The surface this binder covers on small ribosomal subunit protein bS20, from an Alphaproteobacteria bacterium, is mostly helical. It is rich in lysine and arginine, with hydrophobic side chains among them, and it runs out into the C-terminal tail. The binder is a 92-residue helical minibinder that faces it with its third and fourth helices.

Target sequence: MADHKSALKRIRQTKVRTARNKDRISRIRTFIKKFISSLGSKDANATFKAAQSEIQRGVTKGVLHKNTAGRKISRLNKMLKASEVK

Starting binder: SVDEIIDLLDTIQRLASEIMRTGSPELYREARSAIKQLQAEVERRRKESGDELWDKLKTIVDQMLESNDDGDAELVLLIARFARSFVIRVLQ

The predicted pose of the binder on its target:
């Protein structure tokens, strides 16, 4: 018979990790939203760097793959460049 | 006139909002169709005008498509909102 306590522990640990991952993804989305909302303003560079930092932290925390984070940052940088009009 | 572009952006925003509200995945296909129509209109204007401001709008719309293909309706909405503001302030 499989160890019932071991199975319950794995279910509980999965729930905690899933909740932490959702929180980190939600935080990343919040920073991206702040950046997009700031496009065209003097805050755009600072919010870009903050969003970039949160995305990179997602890699460090194991929430995002390095290549996925790179693509996300590239999109934000293209948006920043497009917003820079005289 | 940029009226057709604004109409497409309004449609895209409505569809993105509906996806966020309903969770309906088939609406991404409708949003994609509207984004592709927007790409075609922007490309026609770029060819006709040669103005680098249309190159910037192309970049914005391309990122909108990528976000839609990634299944990120909230980012589609935010980018479409920015694109609409860009068109009004810069191209009109």
């Amino acid at each position: 018979m499989a160890d019932h306590k071991s199975a319950l522990k794995r279910i509980r640990q999965t729930k905690v990790r899933t909740a932490r991952n959702k929180d980190r993804i939600s935080r990343i989305r919040t920073f991206i939203k702040k950046f997009i909302s700031s496009l065209g303003s003097k805050d755009a560079n600072a919010t870009f760097k903050a969003a970039q930092s949160e995305i990179q932290r997602g890699v460090t925390k194991g929430v995002l793959h390095k290549n996925t984070a790179g693509r996300k940052i590239s999109r934000l940088n293209k948006m920043l460049k497009a917003s820079e009009v005289k | 006139s940029v009226d057709e572009i604004i109409d497409l952006l309004d449609t895209i925003q409505r569809l993105a909002s509906e996806i966020m509200r309903t969770g309906s995945p088939e609406l991404y296909r409708e949003a994609r169709s509207a984004i592709k129509q927007l790409q075609a209109e922007v490309e026609r204007r770029r060819k006709e005008s040669g103005d680098e401001l249309w190159d910037k709008l192309k970049t914005i719309v391309d990122q909108m498509l990528e976000s839609n293909d990634d299944g990120d309706a909230e980012l589609v909405l935010l980018i479409a909102r920015f694109a609409r503001s860009f068109v009004i302030r810069v191209l009109q």

Every structure and binding outcome below comes from a prediction model, and none has been measured. Each trial makes one mutation in the incumbent, the best design so far, and is judged against it.

The first trial changes phenylalanine 86 to isoleucine in the binder's fourth helix, where the ring only grazes the target's Ala82. The predicted outcome is a loss of binding. Ile86 has no steady contact with the target, which suggests that a shorter, branched side chain cannot fill the ring's place. The starting design remains the incumbent.

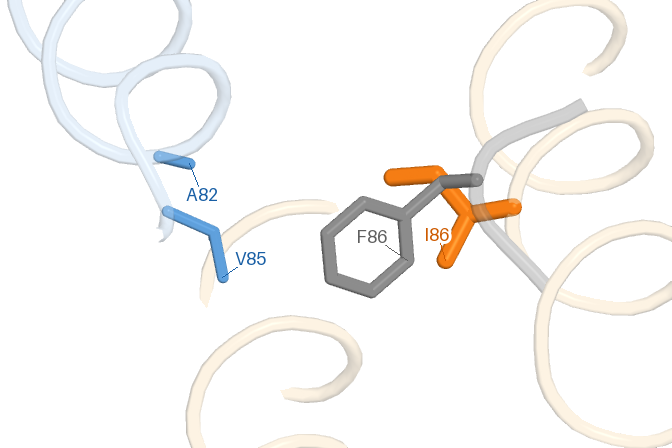
Phenylalanine 86 to isoleucine near the target's Ala82 and Val85, with the old side chain in gray, the new one in orange and target residues in blue. Each close-up shows one of several predicted models, with close polar atoms joined by dashes; the text counts only contacts that most of the models share.

Trial 2 is leucine 78 to histidine, also in the fourth helix. The leucine rests against the target's Lys33 and Ile36. The mutation compromises predicted affinity and is dropped. His78 still meets Lys33 but loses Ile36, probably because a polar ring is a poor partner for that aliphatic side chain.

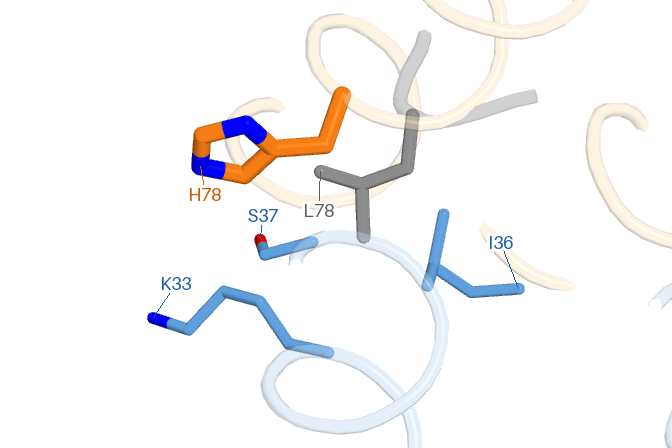
Leucine 78 to histidine, with the target's Lys33, Ile36 and Ser37.

Trial 3 takes glutamate 66 to aspartate in the third helix, where the glutamate forms a salt bridge with the target's Arg75. If this is introduced, binding is expected to stay about the same. Asp66 makes the same bridge, so the arginine seems flexible enough to meet a shorter acid. The incumbent keeps Glu66.

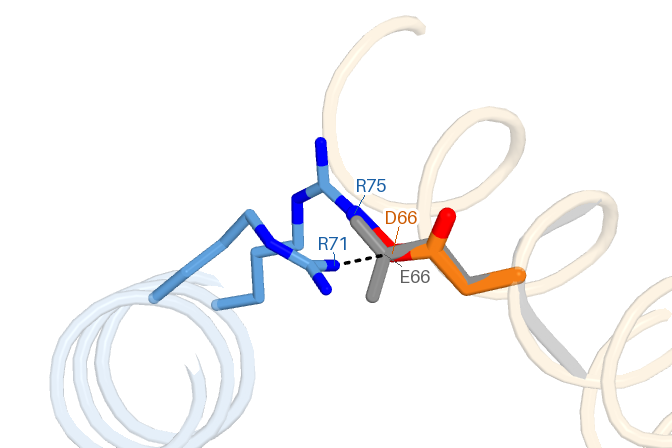
Glutamate 66 to aspartate near the target's Arg71 and Arg75, with the old binder overlaid on the new pose.

Trial 4 changes phenylalanine 82 to methionine. This fourth-helix ring lies against the target's Leu39, Met79 and Ser83. With methionine present, the binder's modelled hold loosens. Met82 keeps Leu39 and Met79 but misses Ser83, and the binder's Ile60 also parts from Met79. A flexible chain likely fills this broad site less well than a flat ring, and Phe82 stays.

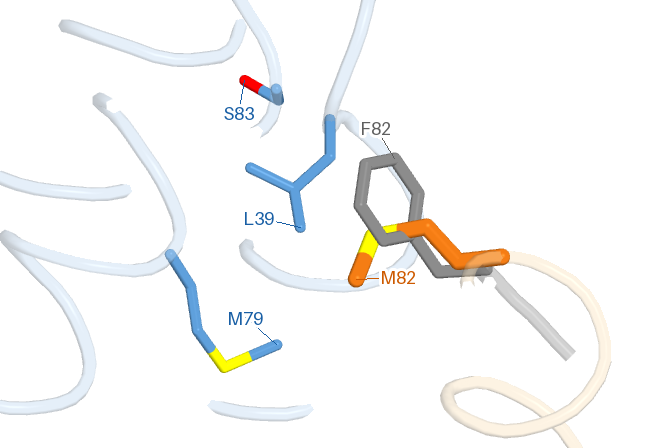
Phenylalanine 82 to methionine, with the target's Leu39, Met79 and Ser83.

Trial 5 is aspartate 70 to glutamate in the third helix, where the aspartate pairs with the target's Arg75. Here predicted binding goes up. Glu70 forms its salt bridge with the target's Lys72 instead. The charge is unchanged, so the extra methylene plausibly helps by letting the acid reach a better placed partner, while the binder's Glu66 still serves Arg75. This design becomes the incumbent, and Glu70 is carried forward.

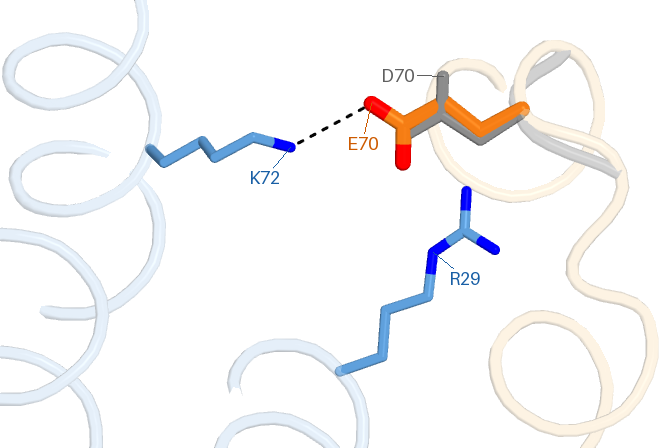
Aspartate 70 to glutamate near the target's Arg29 and Lys72, with the old binder overlaid on the new pose.

Trial 6 changes valine 90 to arginine at the end of the fourth helix, where the valine sits against Val85 in the target's tail. The computed outcome is a loss of binding. Arg90 merely brushes the target's Glu84. The binder's Leu53 and Lys56 also lose Val85, and its Ile60 loses Met79. The long, charged side chain seems to break up a small hydrophobic cluster around the tail, so Val90 is kept.

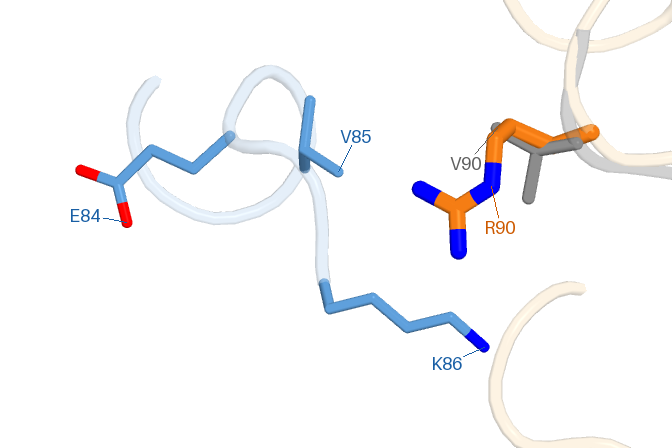
Valine 90 to arginine, with the target's Glu84, Val85 and Lys86.

Trial 7 revisits glutamate 66 to aspartate, now alongside Glu70. In this incumbent, Glu66 bridges to the target's Lys72 and Arg75. The mutation spares predicted affinity. Asp66 pairs with the target's Arg71 instead, suggesting that an acid of either length can find a partner in this basic cluster. Glu66 stays.

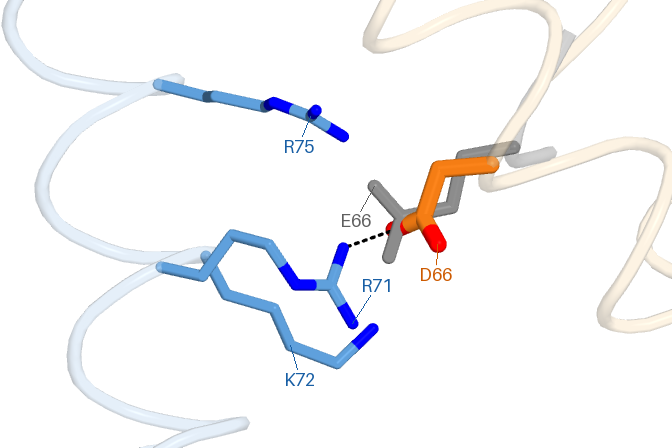
Glutamate 66 to aspartate, with the target's Arg71, Lys72 and Arg75.

Trial 8 tries phenylalanine 82 to leucine, replacing the ring that spans the target's Leu39, Met79 and Ser83. If leucine goes in, binding is predicted to weaken. Leu82 reaches only Leu39, and the binder's Ile60 again loses Met79. As with methionine, hydrophobicity alone appears insufficient, and the mutation is discarded.

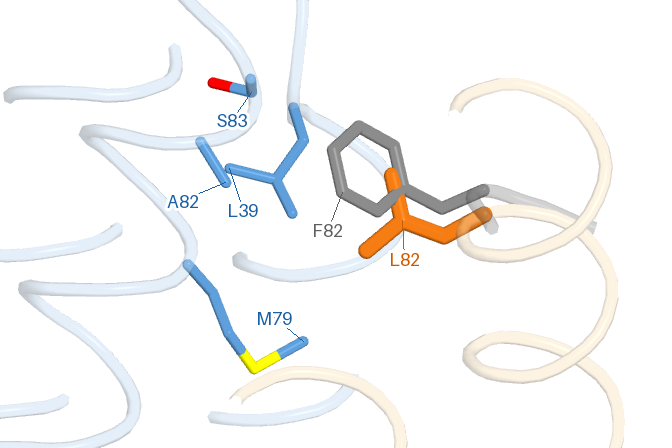
Phenylalanine 82 to leucine, with the target's Leu39, Met79, Ala82 and Ser83.

Trial 9 is arginine 89 to isoleucine in the fourth helix. The arginine makes only glancing contact with the target's Ser83 and Val85. With isoleucine there, the predicted hold loosens drastically. The complex no longer has a reliable modelled arrangement, so new contacts cannot be read from it. The arginine's light contacts do not explain an effect this large. Arg89 is retained.

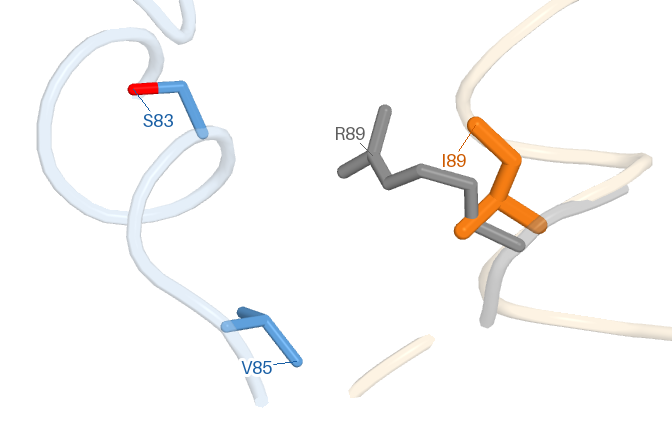
Arginine 89 to isoleucine, with the target's Ser83 and Val85.

Trial 10 changes phenylalanine 82 to tyrosine, adding a hydroxyl to the ring that meets the target's Leu39, Met79 and Ser83. Predicted binding stays put. Tyr82 keeps Leu39 and Ser83, though not Met79. Elsewhere, the binder's Lys56 gains a hydrogen bond to the backbone of the target's Glu84, and its Thr59 and Ile60 settle against the target's Ala82. In exchange, Glu66 and Glu70 lose the target's Lys72, and the binder's Leu75 loses Lys33.

Those shifts may roughly cancel. Taken with methionine and leucine, the result suggests that this position needs an aromatic ring reaching from Leu39 to Ser83. With nothing gained overall, Phe82 stays.

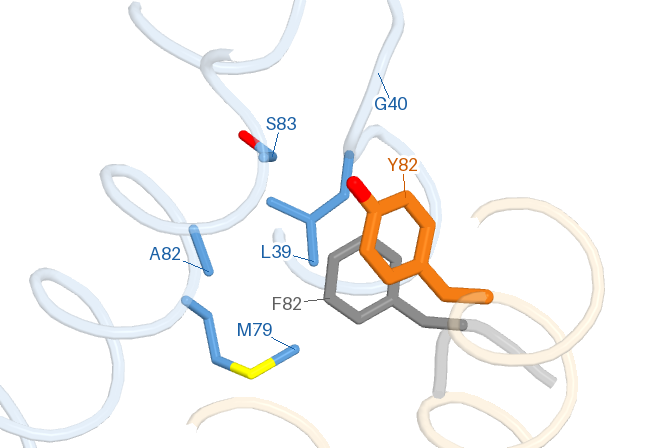
Phenylalanine 82 to tyrosine, with the target's Leu39, Gly40, Met79, Ala82 and Ser83.

Trial 11 takes glutamate 74 to alanine in the fourth helix. The glutamate both lies along the target's Lys33 and forms a salt bridge with it. The predicted outcome is a large loss of binding. Ala74 makes no lasting contact with the target. It has neither the charge nor the length to engage the lysine, which suggests that this pairing anchors its end of the interface. Glu74 is kept.

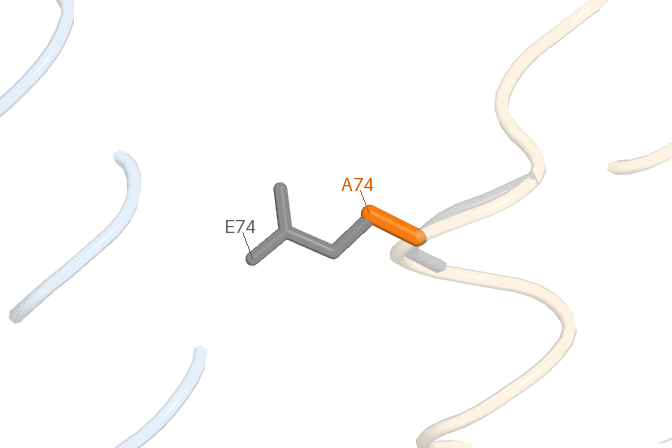
Glutamate 74 to alanine, with the old binder overlaid on the new pose and no target residue near enough to draw.

Trial 12 is lysine 56 to arginine in the third helix, where the lysine leans on the target's Ala82 and Val85. The mutation compromises modelled affinity. Arg56 keeps both contacts and even adds a hydrogen bond to the backbone of the target's Lys81, so the contacts do not account for the loss. A bulkier positive group may sit poorly beside such a basic target. The incumbent is unchanged.

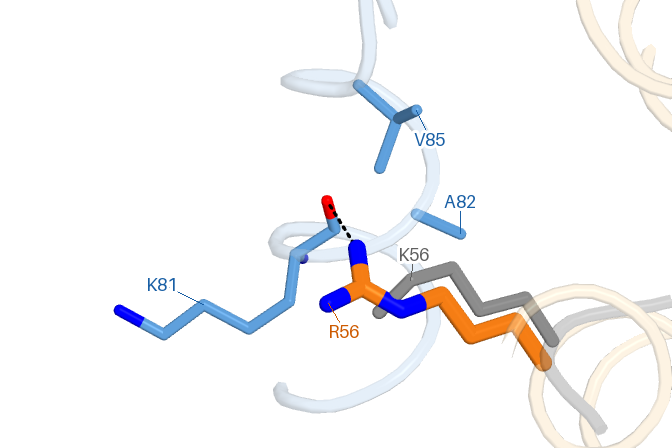
Lysine 56 to arginine, with the target's Lys81, Ala82 and Val85.

Trial 13 changes asparagine 68 to leucine, at a third-helix position with no steady target contact. If leucine is introduced, binding is expected to remain much the same. Leu68 does not engage the target either, so the added hydrophobic surface presumably has nothing to bind. It is not carried forward.

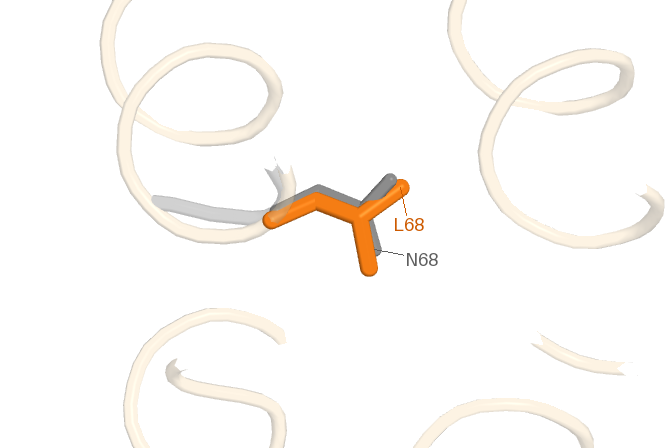
Asparagine 68 to leucine, with no target residue near enough to draw.

Trial 14 is glutamine 63 to aspartate in the third helix. The glutamine lies against the target's Arg75 and Met79. With aspartate present, the binder's predicted grip holds. Asp63 touches Arg75 but not Met79, while the binder's Ile60 loses Met79 and its Leu75 loses the target's Ile36. A negative charge near the arginine may offset the lost packing, although no salt bridge appears. Gln63 stays.

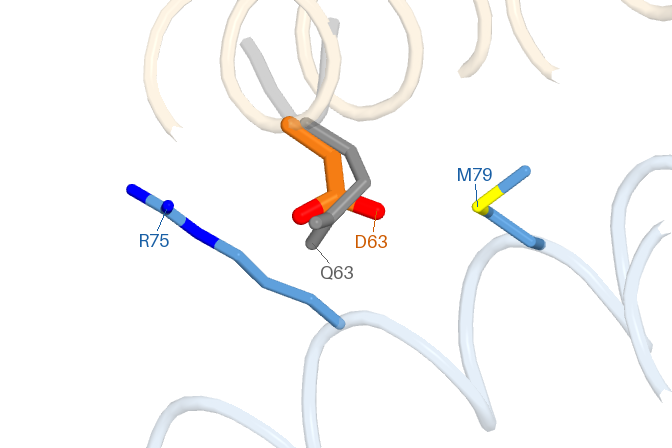
Glutamine 63 to aspartate, with the target's Arg75 and Met79.

Trial 15 changes phenylalanine 86 to glutamine. In the current incumbent, the ring sits squarely against the target's Ala82. Predicted binding goes down sharply. Gln86 only skims Ala82, and the binder's Leu53, Lys56 and Val90 all lose the target's Val85. At the other end, the binder's Asp72 gains packing and a salt bridge with the target's Arg29, which does not make up the difference. The ring probably supports the hydrophobic cluster around the tail in a way a polar amide cannot. Phe86 is retained.

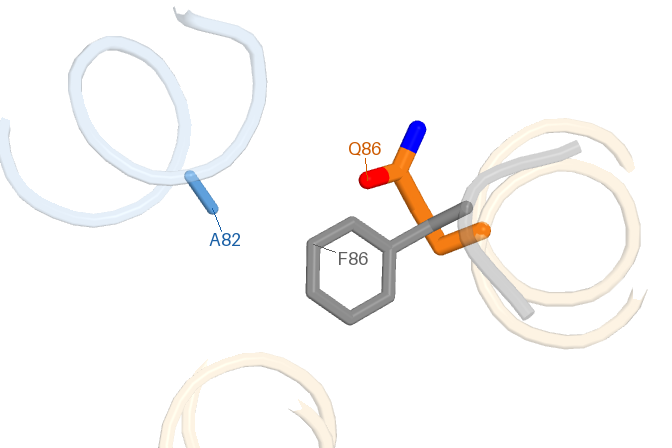
Phenylalanine 86 to glutamine, with the target's Ala82.

Trial 16 tries phenylalanine 86 to leucine, again replacing the ring that covers the target's Ala82. The computed outcome is a loss of binding, though a milder one than with glutamine. Leu86 hardly reaches Ala82. The binder's Leu53 and Lys56 lose Val85, its Leu75 loses Ile36, and its Asp72 picks up a salt bridge with Arg29. Isoleucine, leucine and glutamine together suggest that both ring size and hydrophobicity matter here, and Phe86 stays.

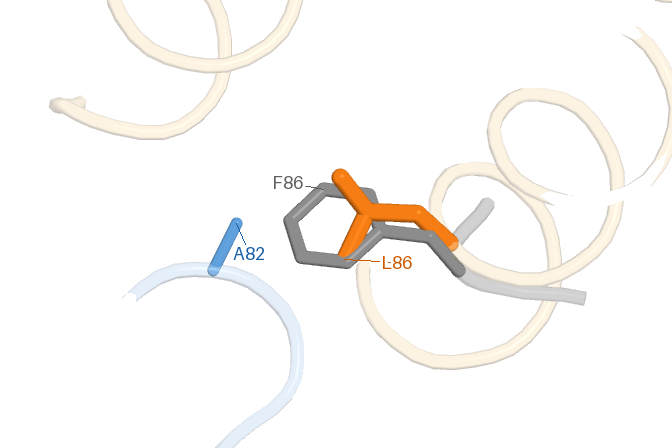
Phenylalanine 86 to leucine, with the target's Ala82.

Trial 17 takes lysine 56 to aspartate, reversing the charge of the side chain that leans on the target's Ala82 and Val85. The mutation boosts predicted affinity. Asp56 touches only Ala82 and forms no salt bridge, so direct contacts do not explain the gain. Longer-range electrostatics might, since a positive charge becomes negative near the target's Lys81. That reading also fits arginine, which keeps the positive charge and fares worse, though the smaller size of aspartate could contribute too. The design with Asp56 and Glu70 becomes the incumbent.

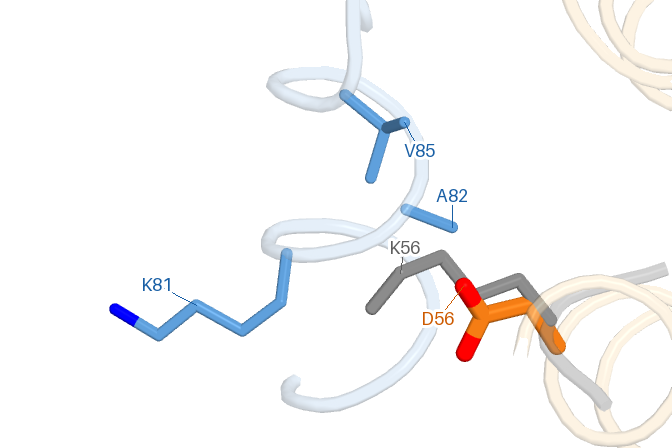
Lysine 56 to aspartate, with the target's Lys81, Ala82 and Val85.

Trial 18 is lysine 36 to leucine in the binder's second helix, where the lysine has no steady contact with the target. If this change is made, binding is predicted to stay about level. Leu36 also stays clear of the target, and a backbone hydrogen bond from the binder's Glu70 to the target's Arg29 disappears at no evident cost. Removing a positive charge away from the interface seems to do little, and the mutation is not kept.

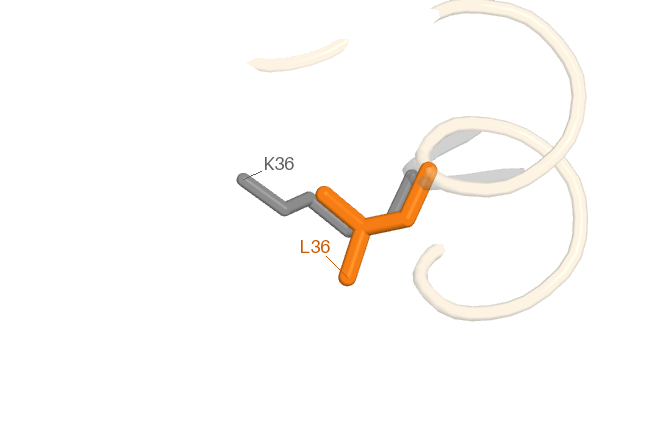
Lysine 36 to leucine, with no target residue near enough to draw.

The best design overall carries just aspartate 70 to glutamate and lysine 56 to aspartate. It is predicted to bind far better than the starting design, and its interface is modelled with confidence.

Final binder: SVDEIIDLLDTIQRLASEIMRTGSPELYREARSAIKQLQAEVERRRKESGDELWDDLKTIVDQMLESNDEGDAELVLLIARFARSFVIRVLQ

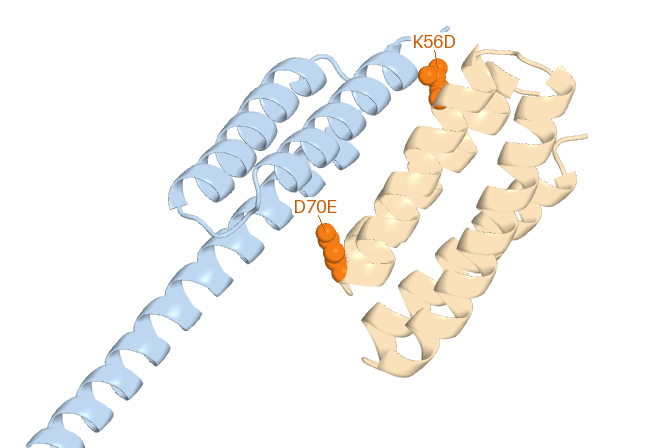
The whole final complex, with the target in pale blue, the binder in pale orange and the side chains that differ from the start as orange spheres.

For this target, the predictions favor a hydrophobic center flanked by acids. Binder position 82 wants an aromatic ring, phenylalanine or tyrosine, across the target's Leu39 and Ser83. Position 86 does best with phenylalanine over the target's Ala82, position 78 with leucine against Ile36, and position 90 with valine against Val85. The binder's Leu53, Ile60, Leu75 and Ile79 complete that surface in the model, though none is varied here.

Around it, the favored side chains are glutamate at 74 for the target's Lys33, glutamate at 70 for Lys72, either acid at 66 for the cluster of Arg71, Lys72 and Arg75, and aspartate at 56. Arg89 is worth keeping, and in the final model it hydrogen bonds to the backbone of the target's Val85. Position 63 tolerates glutamine or aspartate, while leucine at binder positions 36 or 68 adds nothing. The predictions argue against trading either aromatic ring for a nonaromatic side chain, putting polar groups at 78 or 86, removing the acid at 74, and placing arginine at 56 or 90.